# Fitting a nanobody to an EF-Tu family GTPase

The surface this nanobody covers is a patch of beta strands, rich in hydrophobic side chains and bordered by two loops that each carry an arginine. It belongs to an EF-Tu/IF-2/RF-3 family GTPase from Gammaproteobacteria.

Target sequence: PERVIDKPFLLPIEDVFSISGRGTVVTGRVERGIIKVGEEVEIVGIKETQKSTCTGVEMFRKLLDEGRAGENVGVLLRGIKREEIERGQVLAKPGTIKPHTKFESEVYI

Starting nanobody: QVQLQESGGGLVQPGGSLRLSCAASGSTFILLYMGWYRQVPGKERELVATITSNGREEFADSARGRFTISRGNAKNTVYLQMNNLKPEDTAVYYCWSLESLFAKEDTWGQGTQVTVSS

This is the structural model for those sequences.
């Protein structure tokens, strides 16, 4: 069976806030896979899917180059406003979650 | 509570240079993010440059190649060396810091005026 860290990146969004000088941050525990600084992500669920780029990853006051399954991280997103993201959406590897079938497959594990 | 104090602004001729300095006080931790933003009256505050505690830098396109940024982690100081200044660089320059993403609130200085005029 495929290890959780080898699966496509998924992070259920637990909190969203804006930092006036940096932009929008989302927080949550990485459910599967890895997110690296510089990679594109999709914000999926509730609303029309949006794309953004991860420009920072942090854990426990520690700058990271990536966030891995099992870690509670803050993820800085480029070019997206706080109002465009909600708690309950997920960050995901582009093309791996479709709005019609998004959480059903992951939730039934 | 973090407080930021800028210095080094002033009047300079086109082509000239200025060095901005900023010292943070009120934190017992190294601030993970420090940097500089600027604002022209009637416009939104815009990024100039930022630097992380581990040295990752970011520059606005208008600053890349002309400005450099550095910091002293032990005292939470940040510096902006501005070379080949142009009239369009005229603005109030604000020191900025963020302790970490999880702090949720960043900190801004009062600003220092930079004027580039012949």
């Amino acid at each position: 069976p495929e290890r959780v860290i080898d699966k496509p990146f998924l992070l259920p969004i637990e909190d969203v806030f804006s930092i006036s000088g940096r932009g929008t941050v989302v927080t949550g525990r990485v459910e599967r896979g890895i997110i690296k600084v510089g990679e594109e992500v999709e914000i999926v669920g509730i609303k029309e899917t949006q794309k953004s780029t991860c420009t920072g990853v942090e854990m426990f006051r520690k700058l990271l180059d990536e966030g891995r399954a099992g870690e509670n991280v803050g993820v800085l997103l480029r070019g997206i406003k706080r109002e465009e993201i909600e708690r309950g959406q997920v960050l995901a590897k582009p093309g791996t979650i479709k709005p019609h079938t998004k959480f059903e497959s992951e939730v039934y594990i | 509570q973090v407080q930021l104090q800028e210095s080094g602004g002033g009047l300079v001729q086109p082509g000239g240079s200025l060095r901005l300095s900023c010292a943070a006080s009120g934190s017992t931790f190294i601030l993970l993010y420090m940097g500089w933003y600027r604002q022209v009256p009637g416009k939104e505050r815009e990024l100039v440059a930022t630097i992380t505690s581990n040295g990752r830098e970011e520059f606005a396109d208008s600053a890349r190649g002309r400005f450099t940024i550095s910091r002293g982690n032990a005292k939470n100081t940040v510096y902006l060396q501005m070379n080949n200044l142009k009239p369009e660089d005229t603005a109030v320059y604000y020191c900025w810091s963020l302790e970490s993403l999880f702090a949720k609130e960043d900190t801004w200085g009062q600003g220092t005026q930079v004027t580039v005029s012949s």

Nothing here is measured: structures and binding effects alike are computational predictions. Each variant is compared with the parent, meaning the best design so far. Numbering runs sequentially along each chain, without an antibody scheme, and both chains have a Glu58.

In the starting model, the binder's third binding loop, CDR3, lies across the strands. CDR1 meets the target loop bearing Arg61 and Leu63, the framework meets the one bearing Ser20 and Arg22, and CDR2 reaches both. All substitutions are in the binder.

## Alanine in place of Leu98, aspartate in place of Ser100

With these substitutions, would the binder hold the target more firmly?

Result: No, far less firmly, the prediction says. In the parent's CDR3, Leu98 rests against target Ile19 and Ser100 hydrogen-bonds to target Glu58. The variant has no reliable pose, but shrinking a hydrophobic contact and putting one acid beside another could both be costly.

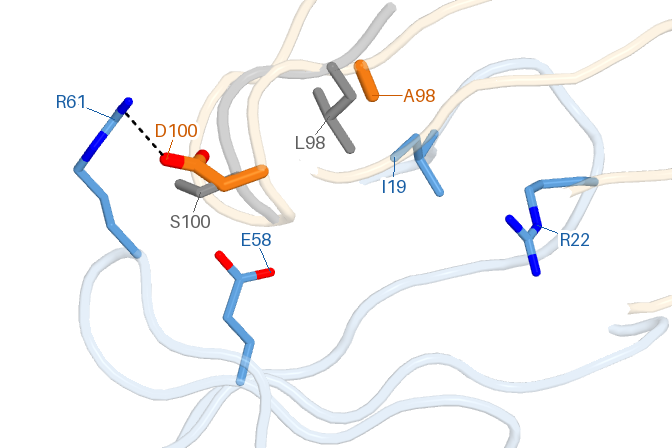
Ala98 and Asp100 with target Ile19, Arg22, Glu58 and Arg61, showing old side chains in gray, new ones in orange and target residues in blue. In every panel, a dashed line is a polar contact in that particular model; the discussion ignores those that don't recur across predictions.

## Glutamate in place of Asp106

Would ordering this variant give us a better binder?

Result: No, an equivalent one is predicted, and the parent stays. The longer CDR3 acid still touches target Ile19 and Ser20, trading a hydrogen bond to the target's Gly21 backbone for one to its Ser20 backbone. Either length seems to fit.

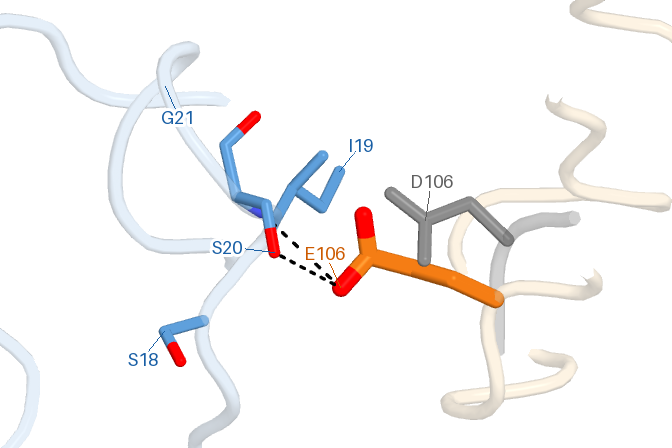
Glutamate at 106 with target Ile19, Ser20 and Gly21.

## Valine in place of Glu58

Does predicted binding drop with valine at this CDR2 position?

Result: Yes, it drops. The binder's Glu58 forms a salt bridge with target Arg22, which the short, uncharged valine hardly reaches. The likely cost is giving up that contact with little in return.

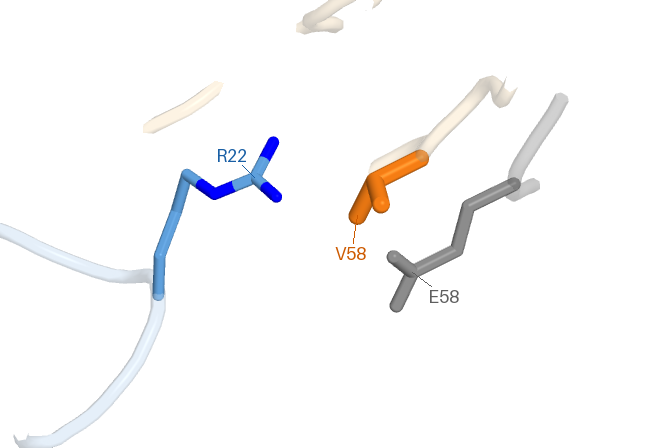
Valine at binder position 58 with target Arg22.

## Valine in place of Leu32, serine in place of Leu98

Does replacing both leucines hurt binding?

Result: Yes, predicted binding suffers badly. Leu32 in CDR1 lies against target Glu58, Arg61 and Leu63, while Leu98 in CDR3 covers target Ile19. The variant cannot be placed with confidence. Both replacements remove nonpolar bulk, and either could be responsible.

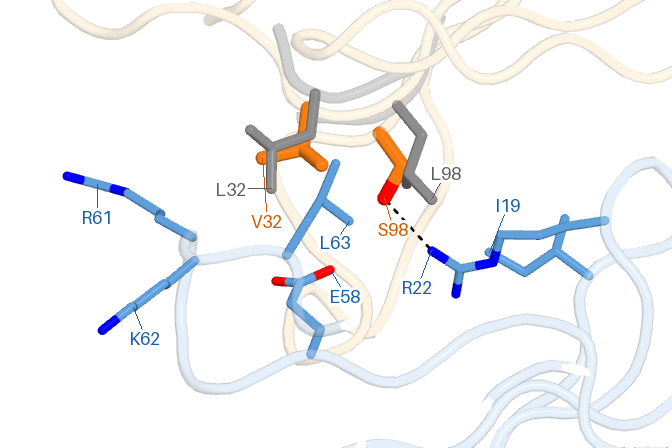
Val32 and Ser98 with target Ile19, Glu58, Arg61 and Leu63.

## Alanine in place of Ile30, leucine in place of Ser100

Is this pair neutral as far as binding goes?

Result: No, it is predicted to be highly detrimental. In the parent, Ile30 of CDR1 hydrogen-bonds through its backbone to target Arg61, and Ser100 bonds to target Glu58. Alanine could keep a backbone bond, whereas leucine lacks serine's hydroxyl, but no dependable pose emerges to settle the blame.

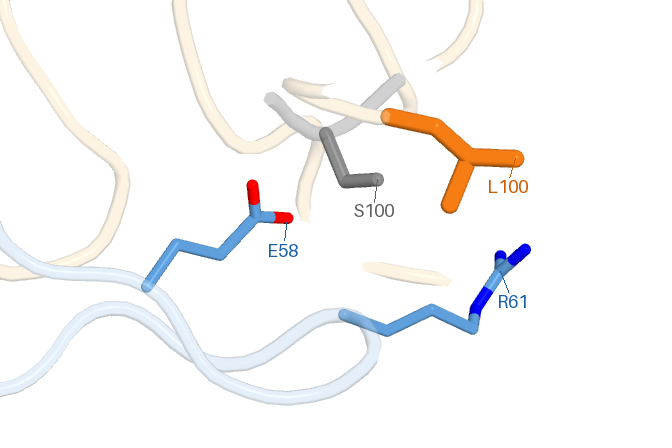
Leucine at 100 with target Glu58 and Arg61.

## Phenylalanine in place of Leu101

Would an aromatic ring here be a step backward?

Result: No, it is a predicted step forward, and this variant becomes the parent. Leu101 in CDR3 touches target Val25 and Glu58. Phenylalanine keeps both contacts and the backbone hydrogen bond to that glutamate, while also reaching target Gly56, Val57, Leu63, Gly74 and Leu76. The broad ring probably fills a hydrophobic hollow where the target's glycines leave room.

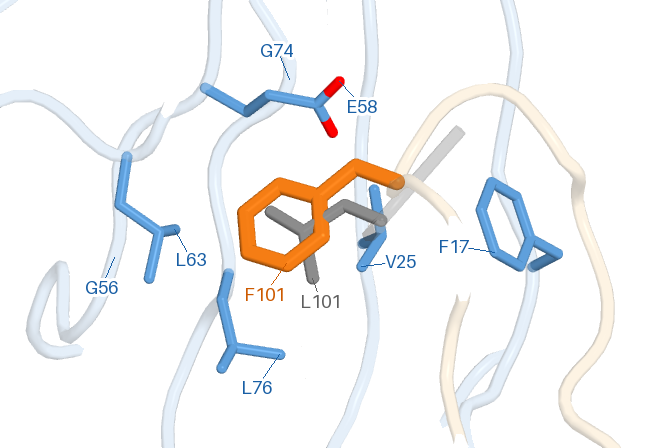
Phenylalanine at 101 with target Val25, Gly56, Glu58, Leu63, Gly74 and Leu76.

## Aspartate in place of Phe101, arginine in place of Asp106

Would these CDR3 substitutions give the binder a firmer hold?

Result: No, a much weaker hold is predicted, with no trustworthy pose. Aspartate puts a charge where the ring covers target Val25 and Leu76, and arginine replaces an acid that hydrogen-bonds to target Ser20. Burying charge is usually expensive, though either substitution could do the damage.

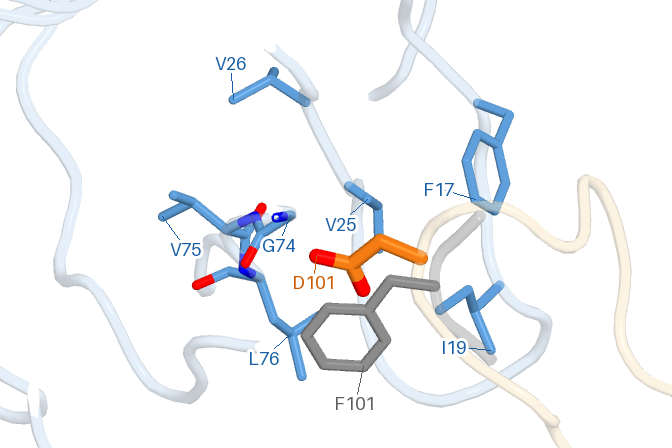
Aspartate at 101, laid onto the parent's pose, with target Ile19, Val25 and Leu76.

## Leucine in place of Tyr33, tryptophan in place of Glu58

Would ordering this pair get us a better binder?

Result: Yes, a better binder is predicted, and both substitutions carry forward. Tyr33 in CDR1 contacts target Arg22 and Leu63, whereas leucine only grazes target Ile19 and Arg22. In CDR2, tryptophan swaps the salt bridge to that arginine for packing, and framework Leu47 joins in. Aromatic rings pair well with arginine's flat, charged tip, which may explain the gain, but neither substitution is tested alone.

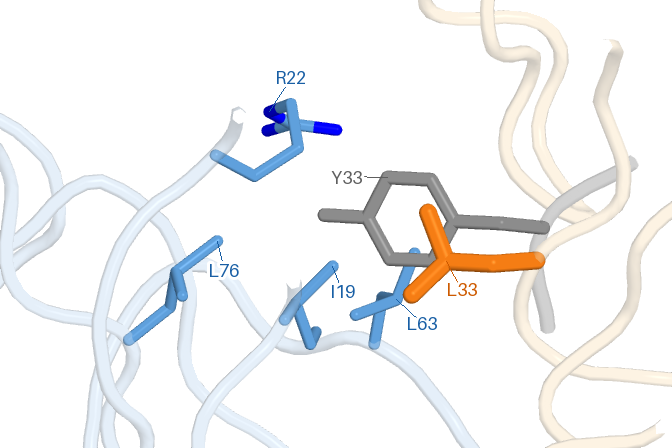
Leucine at 33 with target Ile19, Arg22, Leu63 and Leu76.

## Histidine in place of Phe102

Does binding drop with this smaller ring in CDR3?

Result: Yes, computed binding drops. Phe102 lies over target Thr27, Glu58, Val73 and Gly74. Histidine still packs against the threonine and valine and hydrogen-bonds to the glutamate, but leaves the glycine. The new bond apparently does not repay the lost nonpolar coverage.

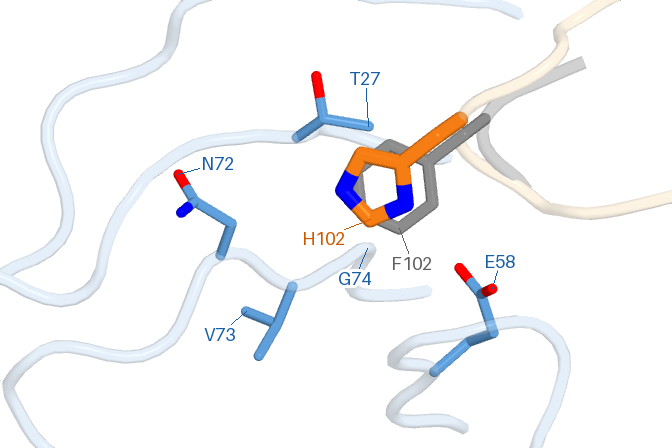
Histidine at 102 with target Thr27, Glu58, Val73 and Gly74.

## Leucine in place of Phe101, proline in place of Lys104

Do these two CDR3 substitutions hurt binding?

Result: Yes, they severely hurt predicted binding. Leucine no longer reaches target Leu76, and proline exchanges lysine's salt bridge with target Asp15 for a contact with target Phe17. Proline may also constrain the loop unfavorably.

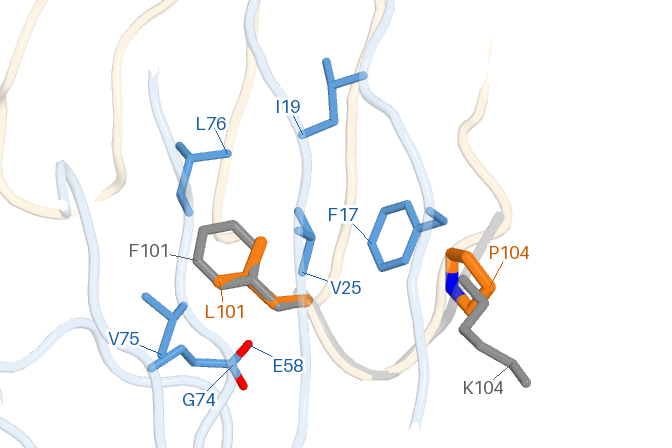
Leu101 and Pro104 with target Phe17, Val25, Glu58 and Leu76.

## Tyrosine in place of Phe29, arginine in place of Thr50

Is this combination neutral for binding?

Result: No, it is modelled as detrimental. Either ring at CDR1 position 29 leans on target Arg61. In CDR2, however, threonine's hydrogen bond to target Arg22 gives way to two positive charges close together, and binder Trp58 loses its contact there. Repulsion is a plausible cause.

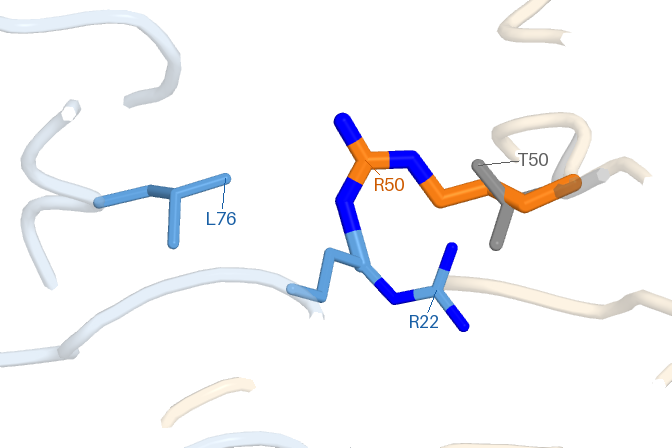
Arginine at 50 with target Arg22 and Leu76.

## Valine in place of Leu98

Would trimming this CDR3 side chain be a step backward?

Result: Yes, predicted binding worsens. In this parent, leucine spans target Phe17 and Ile19, while valine reaches only the latter. Binder Trp58 also loses touch with target Arg22. Length seems to matter here as well as hydrophobicity.

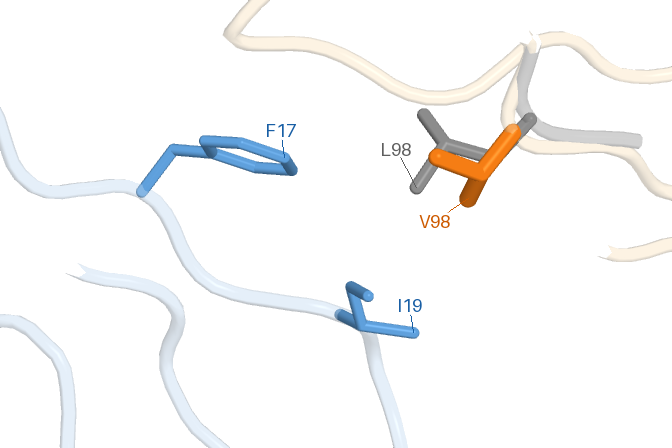
Valine at 98 with target Phe17 and Ile19.

## Leucine in place of Phe102

With leucine here, would the binder hold on more firmly?

Result: No, its predicted grip is far weaker. Leucine keeps the contacts with target Thr27 and Val73 but loses those with target Glu58 and Gly74. Alongside the histidine variant, this suggests that the site prefers a side chain both flat and nonpolar.

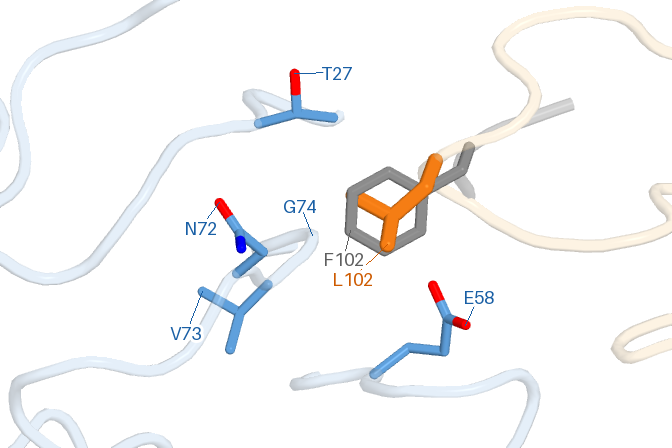
Leucine at 102 with target Thr27, Glu58, Val73 and Gly74.

## Tyrosine in place of Leu33, leucine in place of Phe101

Would restoring these two starting residues give us a better binder?

Result: No, a far worse one is predicted. Tyrosine regains packing against target Arg22 and Leu63 and a hydrogen bond to target Glu58. Meanwhile, Leu101 falls short of target Leu76, and binder Trp58 parts from target Arg22. The restored contacts seem unable to cover these losses.

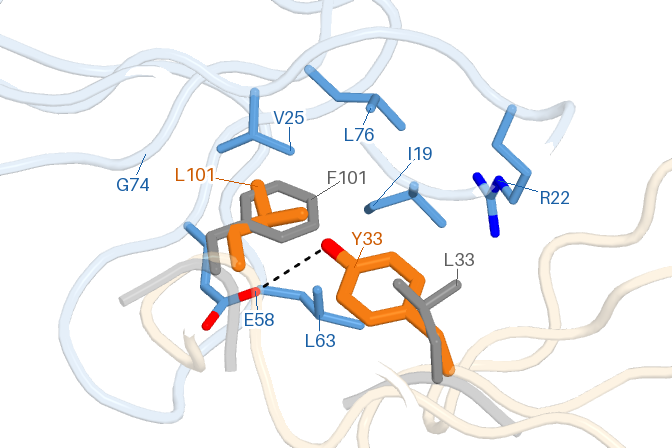
Tyr33 and Leu101 with target Arg22, Val25, Glu58, Leu63 and Leu76.

## Valine in place of Thr52, valine in place of Leu98

Does binding drop with the two valines?

Result: Yes, predicted binding drops steeply. Position 52 in CDR2 touches target Leu63 either way, while Val98 again misses target Phe17. The binder also loses Trp58's packing against target Arg22 and Glu99's salt bridge to target Arg61. The fall exceeds that for Val98 alone, so Val52 probably adds a cost that its own contact does not explain.

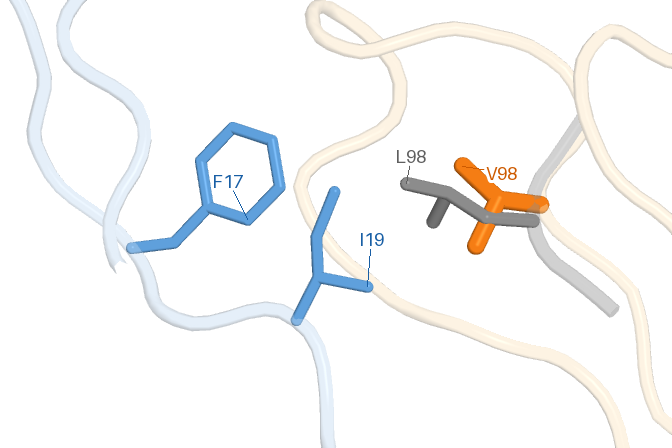
Valine at 98 with target Phe17 and Ile19.

## Aspartate in place of Thr52, histidine in place of Glu105

Does this pair hurt binding?

Result: No, it is predicted to help, and the variant becomes the parent. The direct contacts do not say why: position 52 still meets target Leu63, and position 105 in CDR3 still just brushes target Phe17. The gain may be indirect, since binder Ser53 now hydrogen-bonds to the backbone of target Arg61, and binder Leu32 adds contacts with target Arg61 and Lys62. Neither substitution can take sole credit.

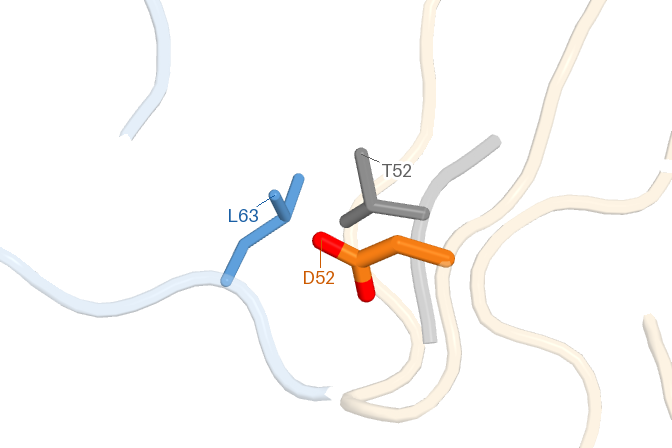
Aspartate at 52 with target Leu63.

## Proline in place of Leu32

Is proline a neutral substitution at this CDR1 position?

Result: No, it is computed to be very detrimental. Proline keeps leucine's contacts with target Arg61 and Leu63 but loses target Glu58 and Lys62. The binder's Ser53 hydrogen bond and Glu99 salt bridge to target Arg61 also disappear, suggesting that the rigid residue disturbs neighboring loops.

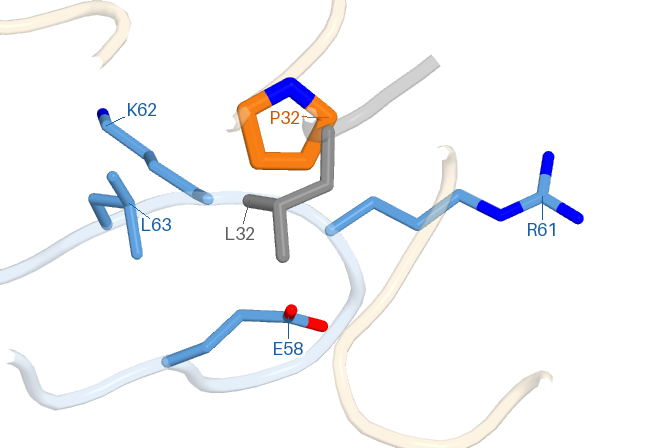
Proline at 32 with target Glu58, Arg61, Lys62 and Leu63.

## Asparagine in place of Asp52, leucine in place of Phe101

Would this pair set the binder back?

Result: Yes, predicted binding worsens greatly. Asn52 stays against target Leu63, but its neighbors Ser53 and Asn54 lose their hydrogen bonds to the target backbone. Leu101 gives up the ring's contacts with target Ile19, Leu63 and Leu76. Both sets of losses may contribute.

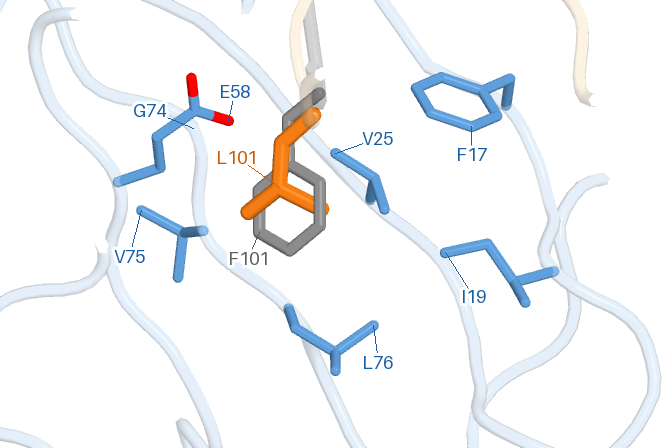
Leucine at 101 with target Ile19, Val25, Glu58 and Leu76.

## Isoleucine in place of Phe101

Would isoleucine let the binder hold the target more firmly?

Result: No, it is expected to hold far less firmly. The parent's ring contacts target Ile19, Val25, Glu58, Leu63, Gly74 and Leu76, and the variant yields no convincing pose for comparison. Isoleucine is hydrophobic too, but its smaller, branched shape presumably cannot cover the same ground.

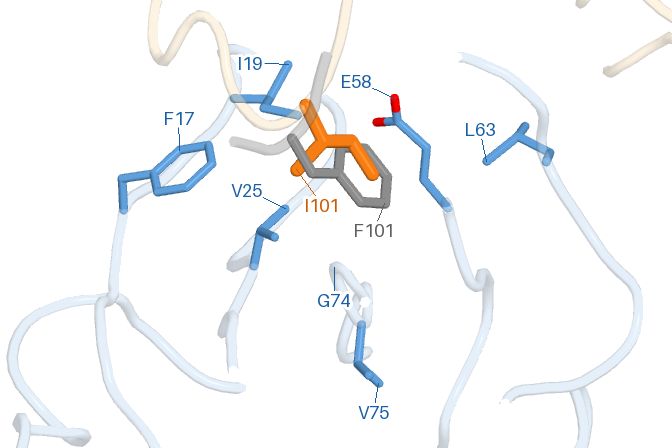
Isoleucine at 101 with target Ile19, Val25, Glu58, Leu63 and Gly74.

## The resulting design

The best design carries leucine in place of Tyr33, aspartate in place of Thr52, tryptophan in place of Glu58, phenylalanine in place of Leu101 and histidine in place of Glu105. It is predicted to bind far better than the starting nanobody, and its interface is modelled with confidence.

Final sequence: QVQLQESGGGLVQPGGSLRLSCAASGSTFILLLMGWYRQVPGKERELVATIDSNGREWFADSARGRFTISRGNAKNTVYLQMNNLKPEDTAVYYCWSLESFFAKHDTWGQGTQVTVSS

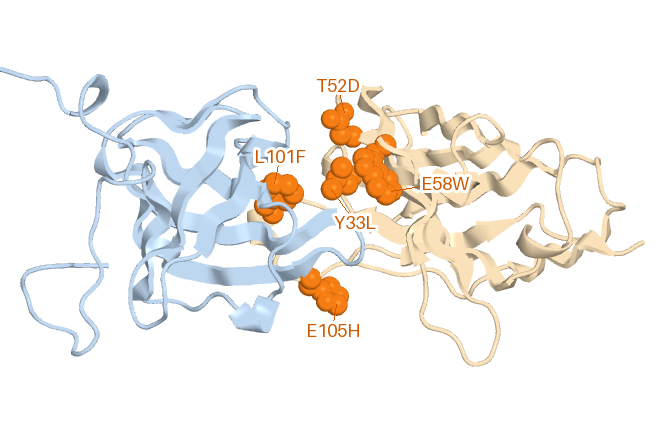
The whole final complex, with the target in pale blue, the binder in pale orange and side chains that differ from the start as orange spheres.

## What this target wants from a binder

The predictions favor broad hydrophobic coverage of the strands by CDR3. Single substitutions support phenylalanine at 101 over target Val25 and Leu76, phenylalanine at 102 over target Thr27 and Val73, and leucine at 98 across target Phe17 and Ile19.

Around that core, they favor giving target Arg22 partners: a hydrogen bond from binder Thr50, and an acid or a large aromatic at binder position 58, where tryptophan does best in company with Leu33. At the other target loop, the favored design packs with Leu32, hydrogen-bonds through Ser53 and Asn54, and forms salt bridges from Arg56 to target Asp65 and from Glu99 to target Arg61. Binder Ser100 and Lys104, the latter paired with target Asp15, look worth keeping, although each is replaced only alongside another substitution.

The predictions argue against smaller or more polar side chains at binder positions 98, 101 and 102, against proline at 32 and, less certainly, against placing like charges beside target Arg22 or Glu58.